Engineer: The target is a TusA-related sulfurtransferase from Bacillales, possibly just one domain of it: MQGARKEGNKAIIDVRERILNGEHPRNEIFDYVKEAPVGTIFEIHLPRRGQPIITGLESFGMNVIVDDMGPGHFRLTSVKLAEINASQTAESSNTKC

The starting design is a 77-residue minibinder: SSSLSRDERQLGQLIAALMALIEQGKDPETILEMIEALKRIIKEIAKRSGGELKELAEYFMEFLDEVEKEVEEAEKS

The two are predicted to dock like this:
Amino acid sequence: MQGARKEGNKAIIDVRERILNGEHPRNEIFDYVKEAPVGTIFEIHLPRRGQPIITGLESFGMNVIVDDMGPGHFRLTSVKLAEINASQTAESSNTKC
Amino acid sequence: SSSLSRDERQLGQLIAALMALIEQGKDPETILEMIEALKRIIKEIAKRSGGELKELAEYFMEFLDEVEKEVEEAEKS
């Protein structure tokens, strides 16, 4: 995806300019994460906190660390722990309890 | 309360992911980057946890420190 690059086992996804230019790369990020190998480290740079992205990654079973890097810059860190089923969505909440 | 089970599962999965990278023969820099990322995540879990989960998280922090030393030692050989 545009804005992503790999440095070893780390995928650096910087979409700050894309979001500020009116793009909505949330689903691109989720697709990238679903396609990445297990064990990939994601470093995602956002102009705002990005709660929908955080929530989506957590729904995939990932833990997300949010760092406030200063004005207009948030950094999310997460690790892909297991394969993610293609039918999983960031908005899915209809699992049985 | 049910979040405790999820965090406990996540701790196990984090360690398994690291061990898989090592078994795949990934280079030391990749393994060390993974360790640093895992430490940050596990530290956050420990910070928001108490009791047995916090103790487990702290145990895994020590384990990661040991693995880090072993990787660094192997890199020098």

How does it sit?

Analyst: Every structure and outcome here is computed rather than measured. The binder's second helix lies across the target's strands, with Met34, Ala37 and Ile41 against target Gly39, Ile41, Ile65 and Val79. Both chains have an Ile41. Binder Arg40 forms a salt bridge with target Asp67, and Thr30 meets loop residue Asn9. From the first helix, Gln10, Gln13 and Leu14 gather around target Leu81.

Engineer: What does Arg48Ala do to binding?

Analyst: It is predicted to weaken it. Arg48, on the second helix, only grazes target Asn63, yet with alanine the binder has no reliable placement. So faint a contact doesn't explain the loss.

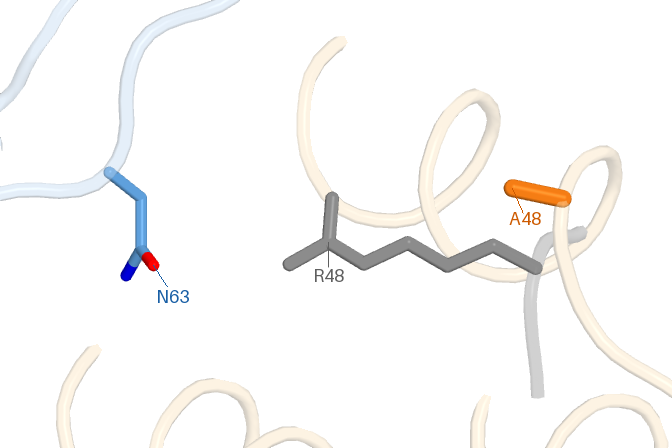
Arg48Ala beside target Asn63, with the old side chain gray, the new one orange and target residues blue. Only one of the repeated predictions is pictured each time, with dashes for its possible hydrogen bonds; the description keeps to bonds found in a majority of the models.

Engineer: What's the effect of Leu21Phe?

Analyst: Negative, by prediction. Leu21, on the first helix, brushes target Asn9 and Gly39. The larger ring may not fit there, but the variant's position is too uncertain to tell.

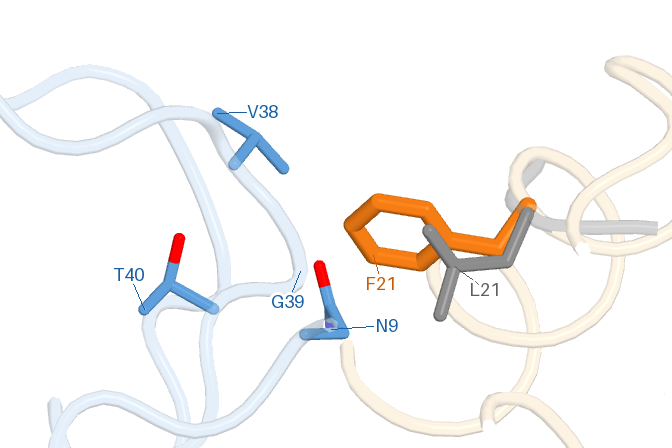
Leu21Phe laid onto the earlier design's pose, near target Asn9, Val38, Gly39 and Thr40.

Engineer: Would the binder bind better or worse after Ala37Val?

Analyst: Far better, in the model. Alanine touches target Ile41, while valine also reaches Thr77, probably filling spare room over the strands. Binder Glu33 gains a salt bridge to target Lys10, though Arg40 loses hold of target Thr77. This variant becomes the incumbent, the best design so far and the base for further mutations.

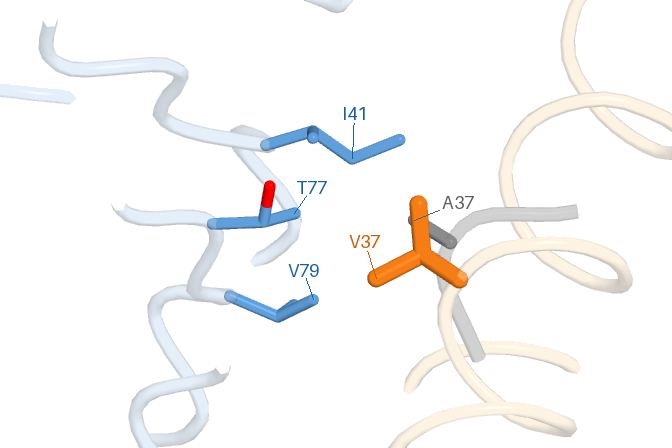
Ala37Val with target Ile41, Thr77 and Val79.

Engineer: Does binding drop with Leu14Ser?

Analyst: Yes, a drop is predicted. Leucine rests against target Leu81, whereas serine hydrogen-bonds to Asn63. That bond apparently doesn't make up for the lost hydrophobic bulk, and the salt bridge to target Lys10 goes too.

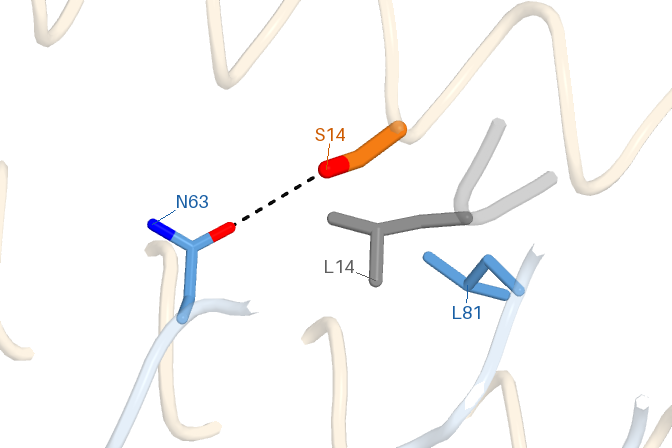
Leu14Ser with target Asn63 and Leu81.

Engineer: What follows from Thr30Asp?

Analyst: Stronger computed binding. Threonine, early in the second helix, just leans on target Asn9. Aspartate also touches Gly8 and accepts a hydrogen bond from the Asn9 backbone, which may steady this loop contact. It joins Val37 in the incumbent.

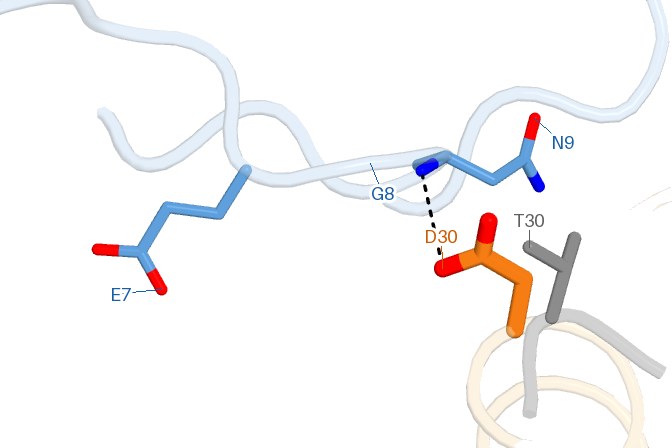
Thr30Asp beside target Glu7, Gly8 and Asn9.

Engineer: What's the effect of Gln13Leu?

Analyst: Neutral, as modelled. Both side chains lie against target Leu81, so making this contact more hydrophobic seems to add little. Gln13 stays.

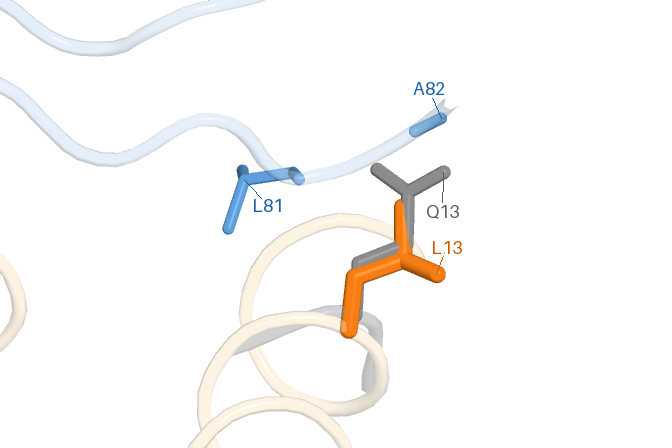
Gln13Leu with target Leu81 and Ala82.

Engineer: Better or worse with Gln13Thr?

Analyst: Worse, the prediction says. Threonine makes no lasting contact with the target, perhaps because it is shorter than glutamine or leucine, which both reach Leu81. Farther off, the binder also loses its contact with target Gly8 and its salt bridge to Lys10.

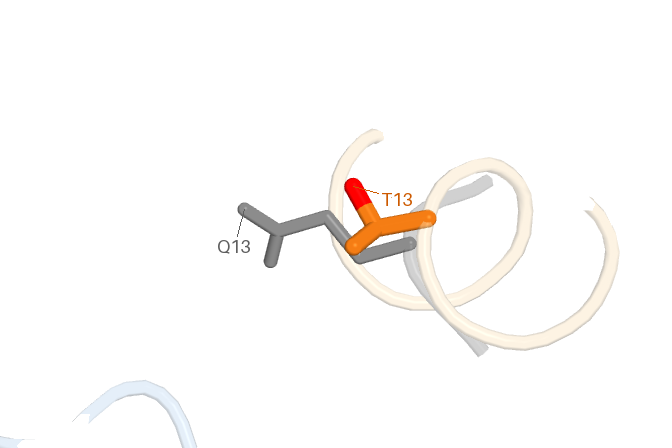
Gln13Thr, with the old binder laid onto the new pose and no target residue close enough to draw.

Engineer: Judge Leu14Ile together with Ile41Val. Does binding drop?

Analyst: Yes, it is expected to. Ile14 still meets target Leu81, but the shorter Val41 keeps only Asn63 and lets go of Ile65. Binder Asp30 also loses its backbone hydrogen bond. The missing Ile65 contact is a plausible cause, but neither mutation is tested alone.

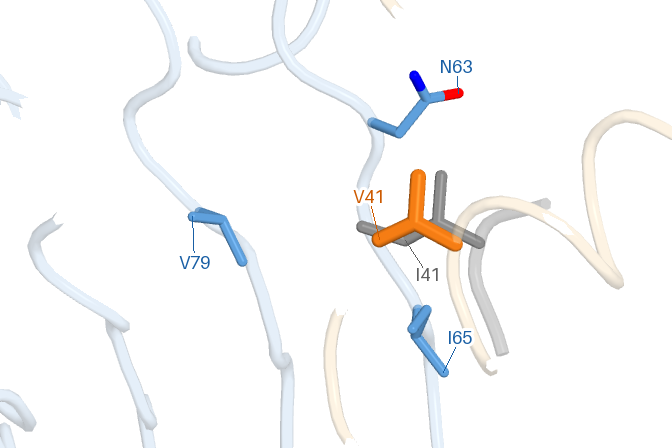
Ile41Val with target Asn63, Ile65 and Val79.

Engineer: What consequence does Arg40Asn have?

Analyst: Predicted binding becomes much weaker. Both residues touch target Ile65, but asparagine is short and neutral, and the salt bridge to Asp67 disappears. That pairing apparently outweighs any repulsion between binder Arg40 and nearby target Arg75.

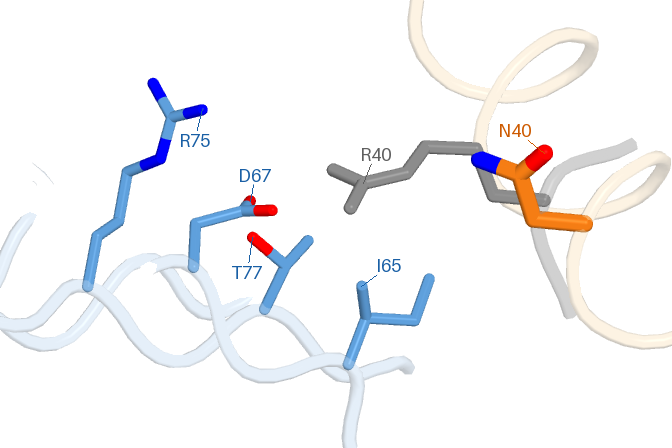
Arg40Asn with target Ile65, Asp67, Arg75 and Thr77.

Engineer: And the effect of Met34Ile?

Analyst: Positive, in the calculation. Both side chains cover target Gly39, Ile41 and Val79, so the partners don't explain it, though the stiffer isoleucine may fit more snugly. Elsewhere, binder Ala17 replaces Gln13 against target Leu81, and binder Lys26 hydrogen-bonds to Asn9, while contacts with target Gly8 and Gly61 lapse. Ile34 is carried forward.

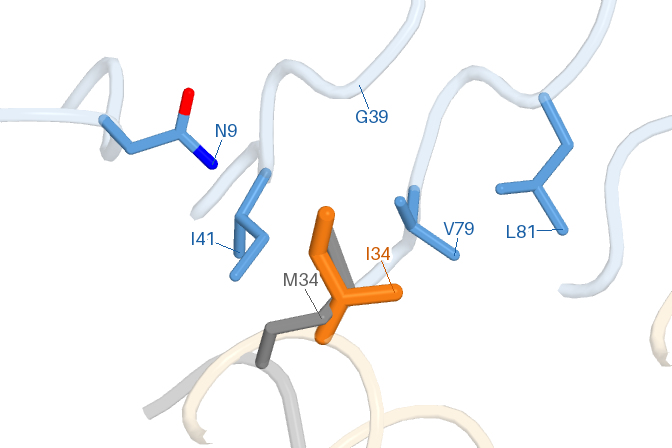
Met34Ile with target Asn9, Gly39, Ile41, Val79 and Leu81.

Engineer: Would Val37Met bind better or worse?

Analyst: Far worse, by prediction. Valine now sits against target Ile41, Thr77 and Val79. Methionine leaves target Ile41 and stretches to Ile65 and Ser78. Taken with the alanine result, this suggests a space that suits a compact branched side chain, with methionine too long for it.

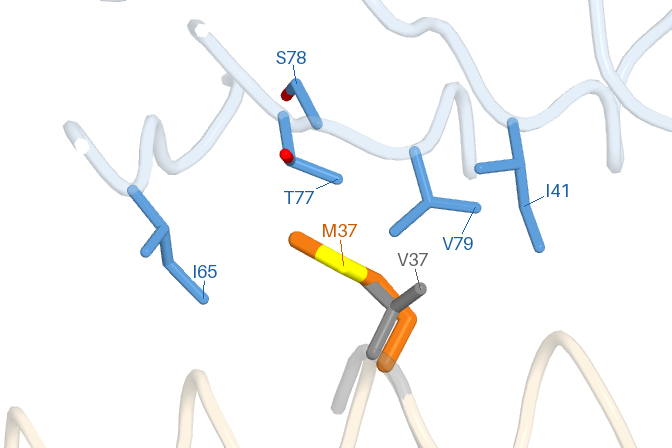
Val37Met with target Ile41, Ile65, Thr77, Ser78 and Val79.

Engineer: Does binding fall with Ile45Val?

Analyst: No, it should hold steady. Ile45, farther along the second helix, touches target Asn63 in the starting design but has no persistent contact in the incumbent. Valine has none either, and the incumbent keeps isoleucine.

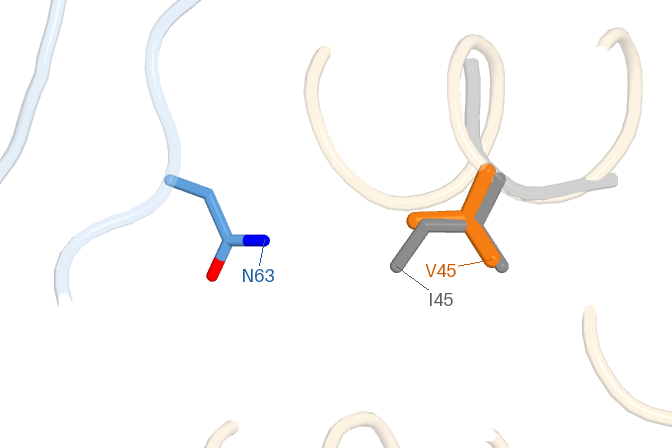
Ile45Val near target Asn63.

Engineer: What happens with Leu14Phe plus Ile41Glu?

Analyst: Modelled binding becomes much weaker. Phe14 still touches target Leu81, and Glu41 still touches Asn63 and Ile65. Binder Leu21 and Leu38 even gain contacts, with target Val38 and Leu81 respectively. Pressing a carboxylate against hydrophobic Ile65 is probably costly, but the ring at 14 could share the blame.

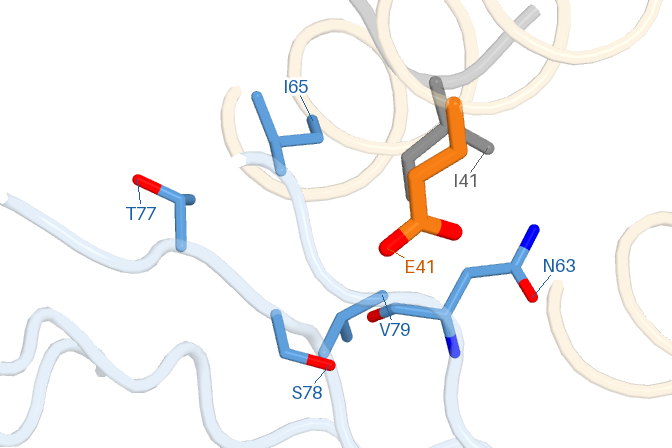
Ile41Glu with target Asn63, Ile65, Thr77, Ser78 and Val79.

Engineer: What's the verdict on Ile34Thr?

Analyst: Strongly negative, as computed. Threonine keeps target Ile41 but loses Gly39 and Val79, and the Ala17 and Lys26 contacts that arrived with isoleucine vanish. Threonine is branched too, so branching alone seems insufficient. The patch appears to need the hydrophobic bulk that methionine and isoleucine supply.

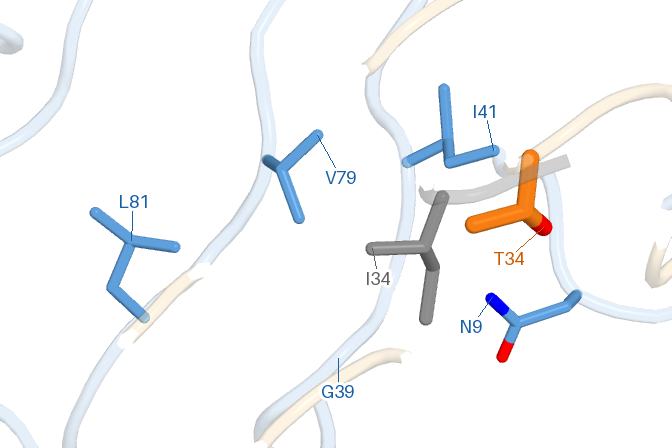
Ile34Thr with target Asn9, Gly39, Ile41, Val79 and Leu81.

Engineer: Better or worse after Asp30Ser and Glu33Ser together?

Analyst: Better, the model predicts. By this stage Asp30 merely rests on target Asn9, and serine does the same. Glu33 only skims target Asn9 and Ile41, whereas Ser33 hydrogen-bonds to Asn9. Binder Lys26 gives up its own bond to Asn9, and Leu14 comes off target Leu81. Small, neutral polar residues may suit this loop, though the credit can't be split between the mutations. Both enter the incumbent.

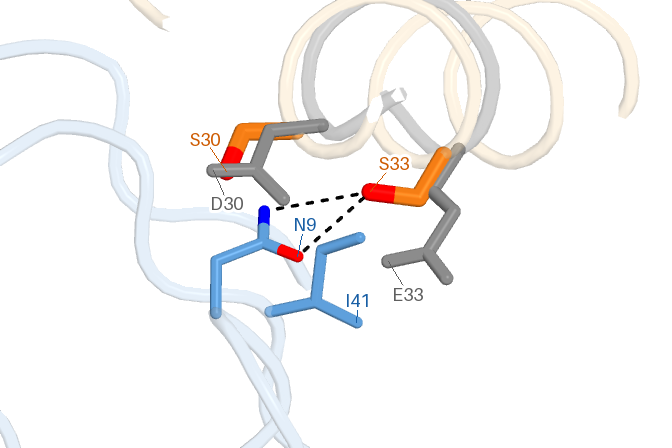
Asp30Ser and Glu33Ser with target Asn9 and Ile41.

Engineer: Judge Ala17Leu. Does binding drop?

Analyst: Yes, predicted binding declines. Alanine, on the first helix, touches target Leu81, and leucine reaches Ala82 as well. The added contact doesn't explain a loss, though the extra bulk may crowd the loop. Ala17 stays.

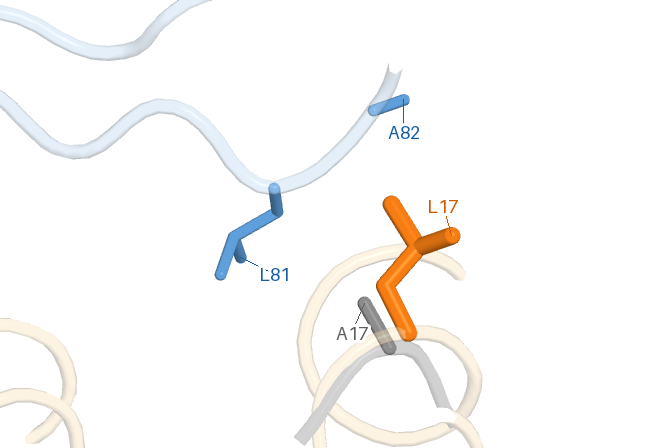
Ala17Leu with target Leu81 and Ala82.

Engineer: Which design comes out best overall?

Analyst: The one carrying Thr30Ser, Glu33Ser, Met34Ile and Ala37Val relative to the start. It is predicted to bind far better than the starting design, with a confidently modelled interface. Its sequence is: SSSLSRDERQLGQLIAALMALIEQGKDPESILSIIEVLKRIIKEIAKRSGGELKELAEYFMEFLDEVEKEVEEAEKS

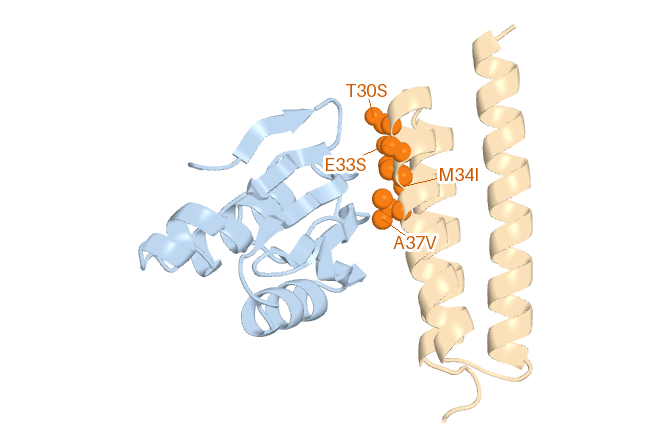
The whole final complex, with the target pale blue, the binder pale orange and side chains that differ from the start as orange spheres.

Engineer: So what does this target want from a binder?

Analyst: The predictions favor a helix laying closely fitted hydrophobic side chains across its strands. Binder Ile34 covers target Gly39, Ile41 and Val79, and binder Val37 meets target Ile41, Thr77 and Val79. Binder Ile41 spans target Asn63 and Ile65, though the case for it rests on paired mutations. Beside them, a long, positive Arg40 pairs with target Asp67.

At the edges, the predictions favor serines at binder positions 30 and 33, taken together, against target Asn9, and a small Ala17 against target Leu81. Binder Gln10 hydrogen-bonds to target Asn63 but is never varied. Leucine at 13 and valine at 45 are tolerated without gain.

They disfavor threonine at 34, alanine or methionine at 37, and losing the salt bridge at 40. They also count against threonine at 13, serine at 14, extra bulk at 17 or 21, and alanine at 48, so even positions with little direct contact need care.